The target was the acyl carrier protein of Azospirillum.

Target sequence: MSRKEMVLGTVVCAIRAYLGNDSASLTGDTRLEEAFGIDSTEMVCIVVDLEKELGISLKGMKFSILQTPDDLVAAILDRMPTAVA

Starting binder sequence: NSINVTFEELEIILKIEEKELVSAIETIFSGLGMEEDAKNLVDLANMQFSDFFRALEEYEKNGLDVQELAEIIKGKIEVLIDYIKSFL

In silico complex, binder last:
Amino acid sequence: MSRKEMVLGTVVCAIRAYLGNDSASLTGDTRLEEAFGIDSTEMVCIVVDLEKELGISLKGMKFSILQTPDDLVAAILDRMPTAVA
Amino acid sequence: NSINVTFEELEIILKIEEKELVSAIETIFSGLGMEEDAKNLVDLANMQFSDFFRALEEYEKNGLDVQELAEIIKGKIEVLIDYIKSFL
Repeated sequence: MSRKEMVLGTVVCAIRAYLGNDSASLTGDTRLEEAFGIDSTEMVCIVVDLEKELGISLKGMKFSILQTPDDLVAAILDRMPTAVA
Repeated sequence: NSINVTFEELEIILKIEEKELVSAIETIFSGLGMEEDAKNLVDLANMQFSDFFRALEEYEKNGLDVQELAEIIKGKIEVLIDYIKSFL
């Protein structure tokens, strides 16, 4: 639907794939370390997978602010071209 | 030889490795004029080593195998190093 909703869907799918659980309960505000024990190394792995899937670079992003799927969405949208209508 | 480590010895090794990795990031990246990347990668390294020290406490508290943890941490450091290299 919206670009934000599409990117959130991609992020959620990548996290579920990493967890090996396609039914994992995730919303944009789920705190990933608290809910699933995703640590900073696992976040690096997820970020690298998202770079490959989306064909973008997320380098320059601060990992210290990545706590939720919404945080990943924001980082991705900041690096994707905005469609011109 | 695998050399058995204690939790105390592993903690000491990791503190030394953290300092050495941080110094290497600063030296290499600042030398290339990549100061923002240096700062962000040092923050990432410190976060990951903080995770390692938390895991040490949890494994020790629950009587889990320190050799298994050492192998897990080694793999995670390799992931971090590969990621850092991808900037170069």

Nothing was measured in the laboratory: every structure and outcome described here is a computational prediction.

The first design introduced D37Q/M47L into helix 2 of the starting binder, its parent. D37 had only grazed target G60, while M47 lay against target F63 and S64. The variant was predicted to bind less avidly than the parent. Q37 found no steady partner, and L47 kept target F63 but exchanged S64 for S40. Branched leucine may fit here less well than flexible methionine, although neither substitution was tested alone.

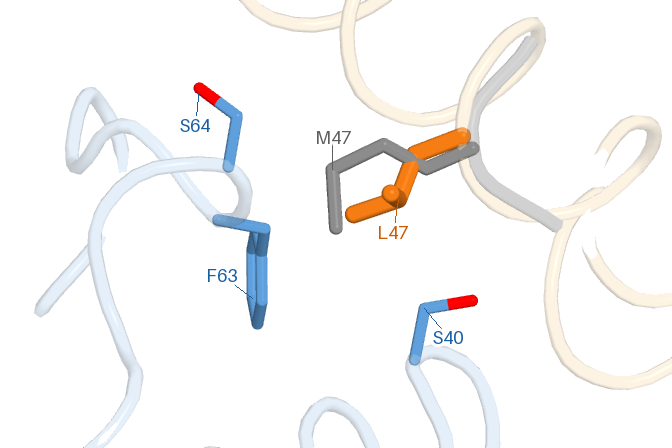
M47L beside target S40, F63 and S64, with the old side chain in gray, the new one in orange and target residues in blue. Throughout, dashed lines are the polar contacts of just the one model drawn; the discussion ignores those that don't recur across predictions.

L44V/S86A altered binder L44, which rested on target V44 and F63 from helix 2, and S86, which hydrogen-bonded to target K59 from helix 3. Binding was expected to fall sharply, and the parent was kept. No reliable complex emerged. Valine has less reach than leucine and alanine lacks a hydroxyl, so either contact may have suffered.

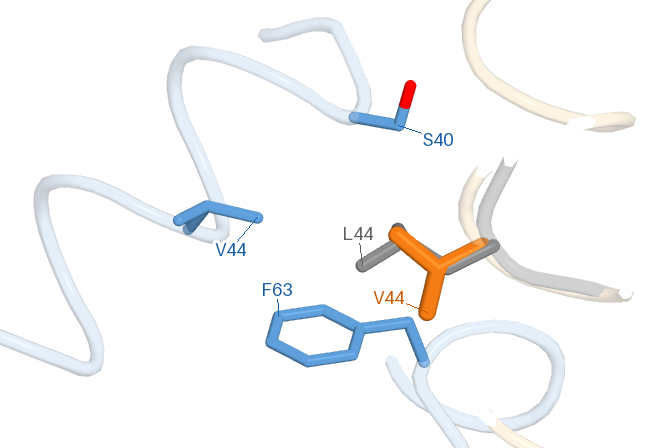
L44V overlaid on the parent's pose, with target S40, V44 and F63.

Q48W replaced a helix 2 glutamine that touched target S40 and T41 and hydrogen-bonded to the latter. The modelled interaction suffered, and the substitution was dropped. W48 contacted target S40, T41 and V44 and bonded to the S40 backbone, while binder K76 took up a hydrogen bond to T41 and binder V79 lost its contact there. The bulky ring may have crowded this site.

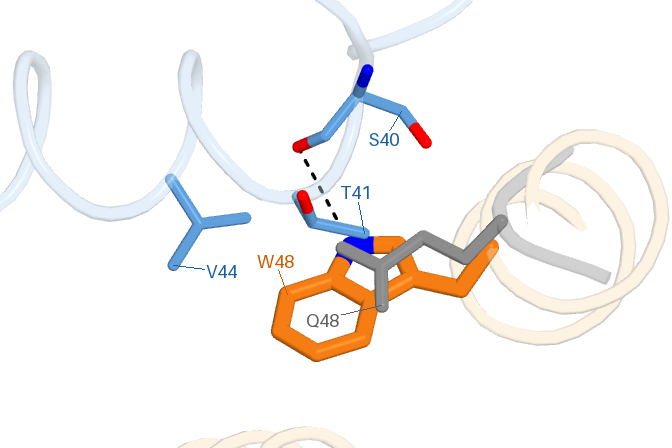
Q48W with target S40, T41 and V44.

V79S/F87Q changed two helix 3 residues, V79 lying against target T41 and F87 against target K59. Predicted binding went down steeply, leaving the parent in place. The binder could not be positioned with confidence. Both substitutions made a nonpolar contact polar, which plausibly weakened the packing of this helix.

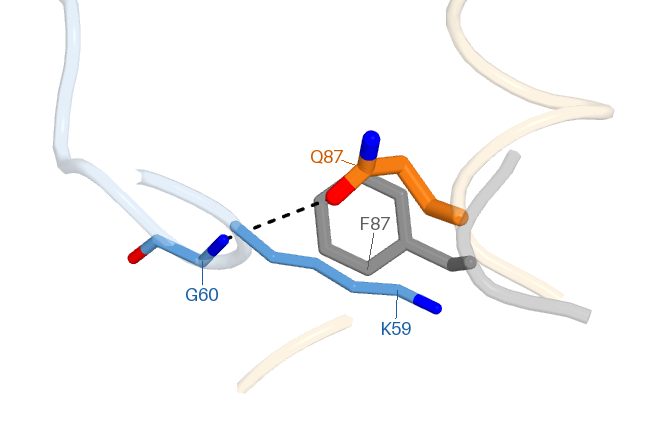
F87Q with target K59 and G60.

Y83W/S86W placed two tryptophans in helix 3, where Y83 had covered target V44, V48 and F63 and S86 had bonded to target K59. Following these substitutions, computed binding was greatly reduced, and the design was set aside. No dependable pose was found. Tryptophan at 86 may have been too large to replace serine, either by itself or with a second ring one turn away.

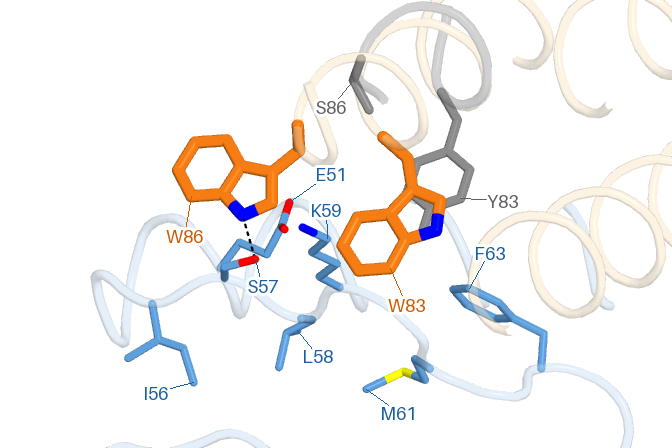
Y83W/S86W among target residues including E51, L58, K59 and F63.

F87Y added a hydroxyl to the binder ring that lay against target K59. The predicted direction of binding was upward, and this design became the parent. Y87 retained the K59 contact and hydrogen-bonded to the backbone of target G60, while binder Y83 also reached K59. In this parent, the hydroxyl probably helped to secure the end of helix 3 against the target loop.

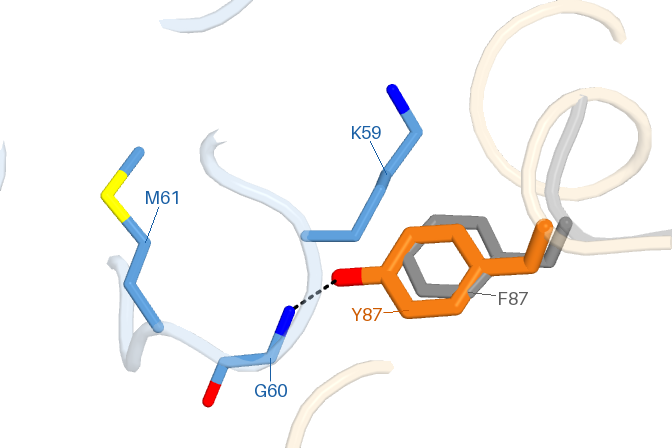
F87Y with target K59, G60 and M61.

L44E/F52V changed binder L44, in contact with target V44 and F63, and binder F52, which only brushed target T41. The variant was judged likely to bind far less avidly than the parent and was discarded. Its placement was uncertain. Burying a carboxylate against nonpolar side chains is costly, though the smaller residue at 52 might also have disturbed the binder's own packing.

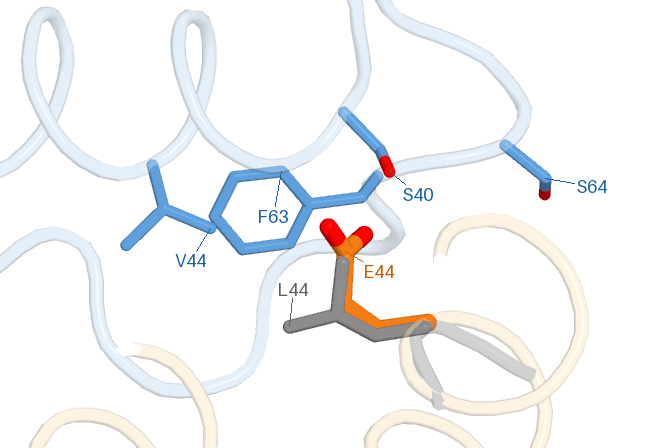
L44E superimposed on the parent's pose, with target S40, V44, F63 and S64.

M47Q/Y83V involved both binding helices. M47 now touched target S40, F63 and S64, and Y83 spanned target V44, V48, K59 and F63. Binding was expected to decrease greatly, so the parent stood. No convincing complex was obtained. A polar amide at 47 and a short side chain at 83 could each have left target F63 poorly covered.

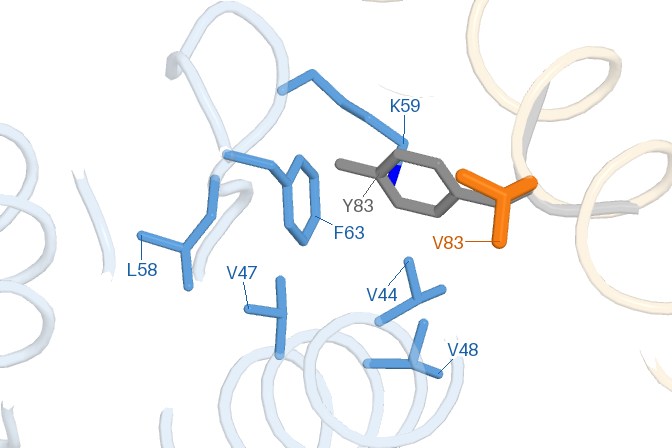
Y83V laid onto the parent's pose, with target V44, V47, V48, L58, K59 and F63.

E58K/Y87F reversed the charge of binder E58, which had no steady target contact, and removed the hydroxyl from Y87, which met target K59 and the G60 backbone. The predicted interaction weakened, and Y87 was retained. K58 likewise made no lasting contact, while F87 kept K59 without the hydrogen bond. This agreed with the earlier gain from tyrosine, although a charge effect could not be excluded.

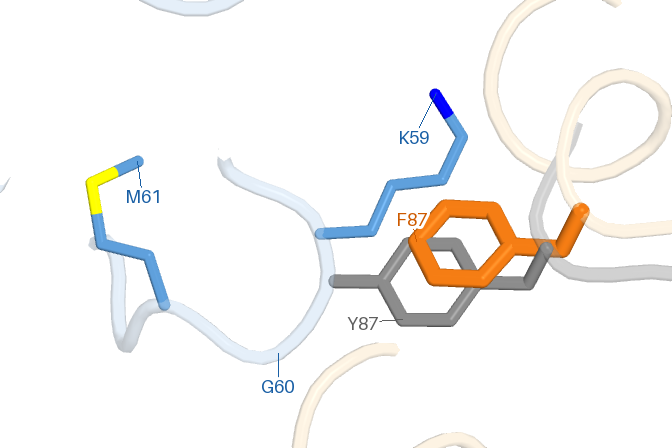
Y87F with target K59, G60 and M61.

L44K/Y83W replaced the binder leucine on target V44 and F63 and the tyrosine that shared those partners and also touched target V48 and K59. Computed binding dropped steeply, and the parent was unchanged. The model offered no trustworthy arrangement. Lysine, like glutamate before it, put a charge at nonpolar position 44, which could account for the loss whatever tryptophan contributed.

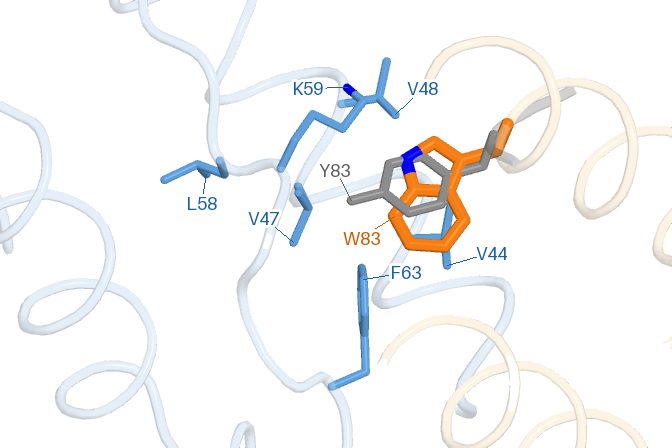
Y83W overlaid on the parent's pose, with target V44, V47, V48, L58, K59 and F63.

V79I/Y83W enlarged neighbouring residues of helix 3, V79 on target T41 and Y83 on target V44, V48, K59 and F63. Following this change, predicted binding was enhanced, and both substitutions were carried forward. I79 extended to target C45, and W83 added target V47 and E51 to the tyrosine's partners. Binder Q48 gained hydrogen bonds around target D39 to T41, while binder D51 lost those to S40. Fuller coverage of the nonpolar face of the target helix probably explained the gain, which could not be divided between the substitutions. The earlier losses with W83 thus seemed to depend on the accompanying changes.

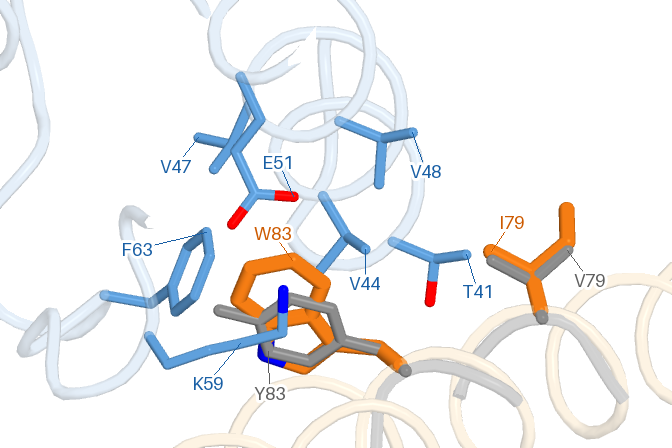
V79I/Y83W with target T41, V44, V47, V48, E51, K59 and F63.

L44A/K76R altered binder L44, still on target V44 and F63, and binder K76 in helix 3, which formed a salt bridge with target D39 and lay against T41. The computed trend in binding was sharply downward, and neither substitution was kept. No pose could be assigned reliably. Alanine would leave a gap over the nonpolar patch, but the arginine may also have contributed.

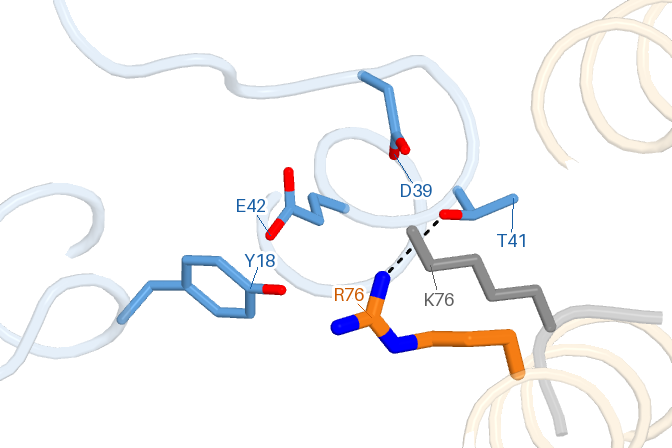
K76R with target Y18, D39, T41 and E42.

N40Q/I79N changed binder N40 in helix 2, which bonded to the target G60 backbone and touched K62, and binder I79, seated on target T41 and C45. The variant was predicted to bind much less avidly than the parent and was abandoned. The complex was poorly defined. The longer amide at 40 may have missed its backbone partner, and asparagine at 79, like serine earlier, put a polar group in a packing position.

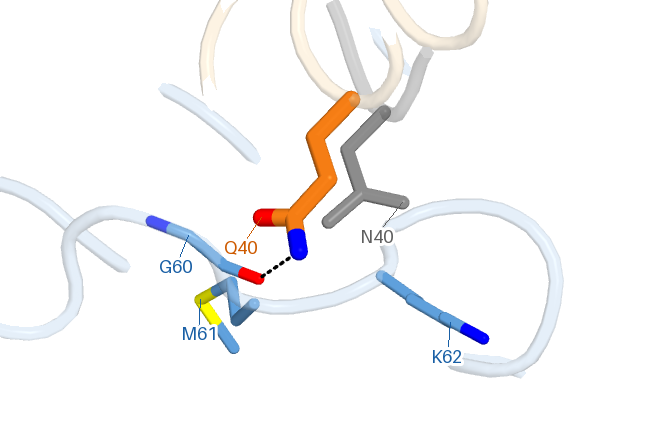
N40Q with target G60, M61 and K62.

Q48M/I79A replaced binder Q48, now hydrogen-bonded along target D39 to T41, and binder I79, in contact with target T41 and C45. Binding was expected to decrease substantially, so the parent remained. M48 touched target S40, T41 and V44 without hydrogen bonds, and A79 scarcely reached T41. Binder D51 regained its bonds to target S40 and binder R54 its salt bridge to target E33, apparently without compensating. Lost packing at 79 was a plausible cause, though the long methionine may also have fitted poorly.

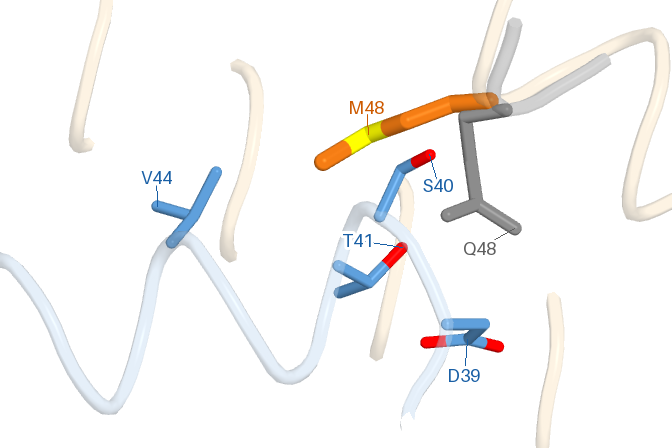
Q48M with target D39, S40, T41 and V44.

K76R was next made alone, at the binder lysine that paired with target D39 and touched T41. The modelled interaction suffered severely, and lysine was retained. R76 kept both contacts, but binder Q48 lost its bonds to target D39 and the T41 backbone, while binder M47, D51 and R54 recovered earlier contacts. These exchanges did not explain so large a loss. The broader guanidinium group may have fitted poorly, and it could have sufficed for the L44A/K76R result.

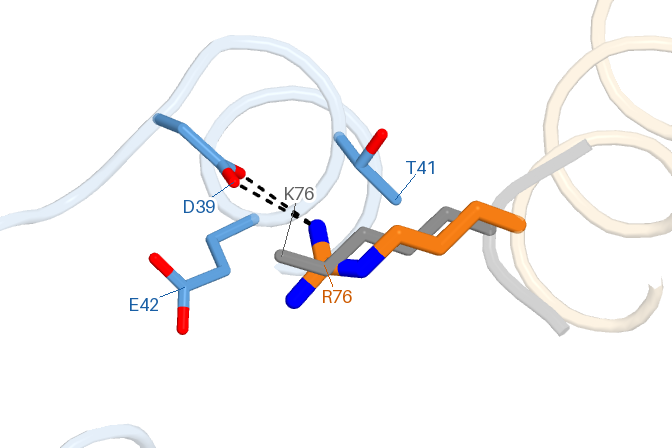
K76R with target D39, T41 and E42.

Q48V/D82K removed the binder glutamine that bonded along target D39 to T41 and reversed the charge of D82, a helix 3 residue without a steady target partner. Predicted binding went up, and this design became the parent. Binder V48 still lay against target S40 and T41, binder D51 again bonded to S40, and binder I79 shifted from target T41 to V44. A compact side chain at 48 may have let the helices settle better than tryptophan or methionine did. K82 made no lasting contact, but its charge could also have helped near an acidic target.

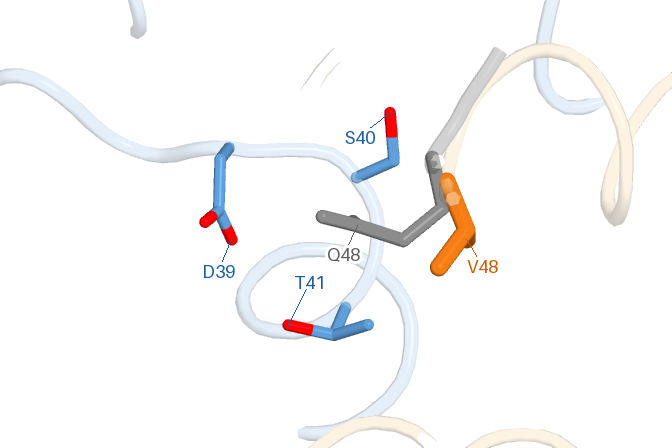
Q48V with target D39, S40 and T41.

D37W enlarged the binder aspartate that only skimmed target G60. Following the substitution, computed binding was essentially unaltered, and the parent was kept. W37 did settle against G60, but a peripheral contact with glycine presumably buried too little surface to matter.

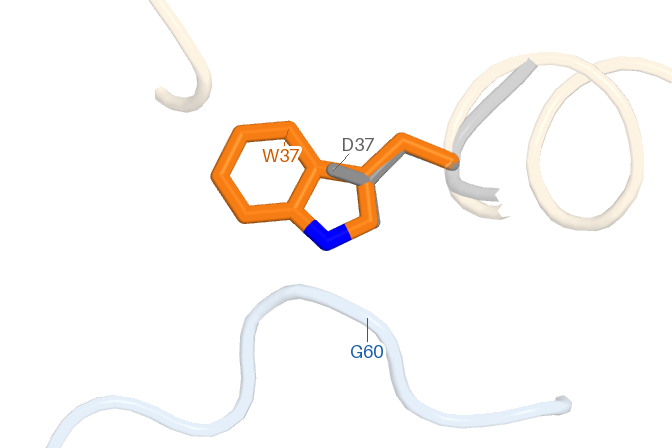
D37W with target G60.

Y87S shortened the binder tyrosine that lay on target K59 and G60 and bonded to the G60 backbone. Predicted binding showed no clear movement, so Y87 stayed. S87 hardly reached K59, and binder S86 lost its hydrogen bond to that residue. The contacts did not explain this tolerance. With I79 and W83 in place, the end of the helix may have mattered less than before.

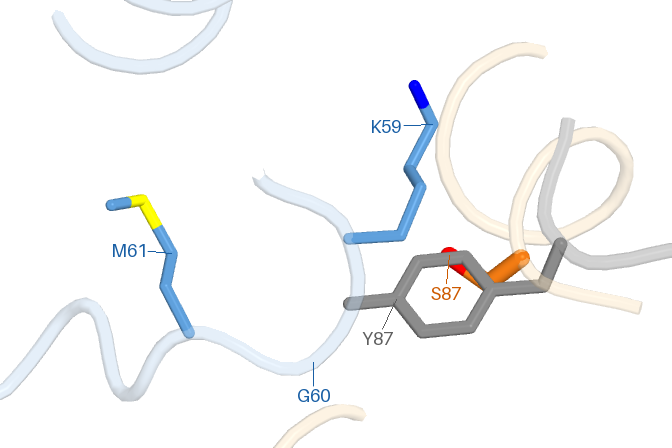
Y87S with target K59, G60 and M61.

The best design overall therefore carried Q48V/V79I/D82K/Y83W/F87Y. Its interface was modelled with confidence, and it was predicted to bind far better than the starting binder.

Final binder sequence: NSINVTFEELEIILKIEEKELVSAIETIFSGLGMEEDAKNLVDLANMVFSDFFRALEEYEKNGLDVQELAEIIKGKIEILIKWIKSYL

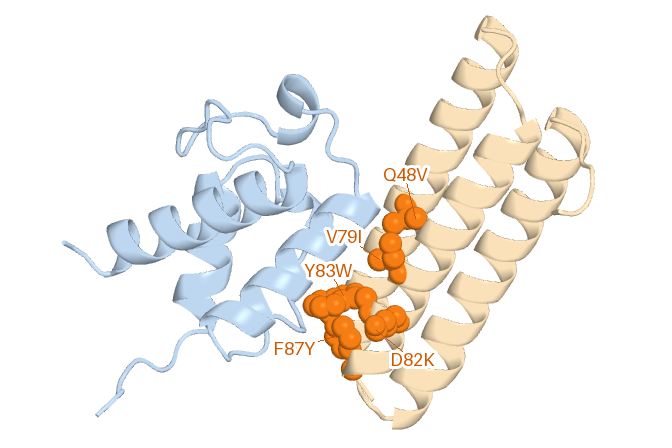
The whole final complex, with the target in pale blue, the binder in pale orange and the side chains that differ from the start as orange spheres.

Taken together, the predictions favored broad nonpolar coverage of target V44, C45, V47, V48 and F63. The binder supplied this through leucine at 44, methionine at 47, isoleucine at 79 and tryptophan at 83, whose ring also reached target E51, L58 and K59. Designs with smaller, polar or charged residues at these positions fared badly, although each carried a second substitution. Beside target S40 and T41, compact valine was favored at binder position 48, in company with lysine at 82, whereas tryptophan was disfavored.

Polar contacts bordered this core. Binder K76 paired with target D39, and the predictions strongly preferred lysine to arginine there. The best design also kept binder N40 on the target G60 backbone, D51 on target S40, R54 on target E33 and S86 on target K59. At binder position 87, tyrosine was favored over phenylalanine, though serine sufficed in the final background, and extra bulk at 37 brought no predicted gain. The changes most consistently disfavored were those that removed packing or introduced charge over the target's nonpolar patch.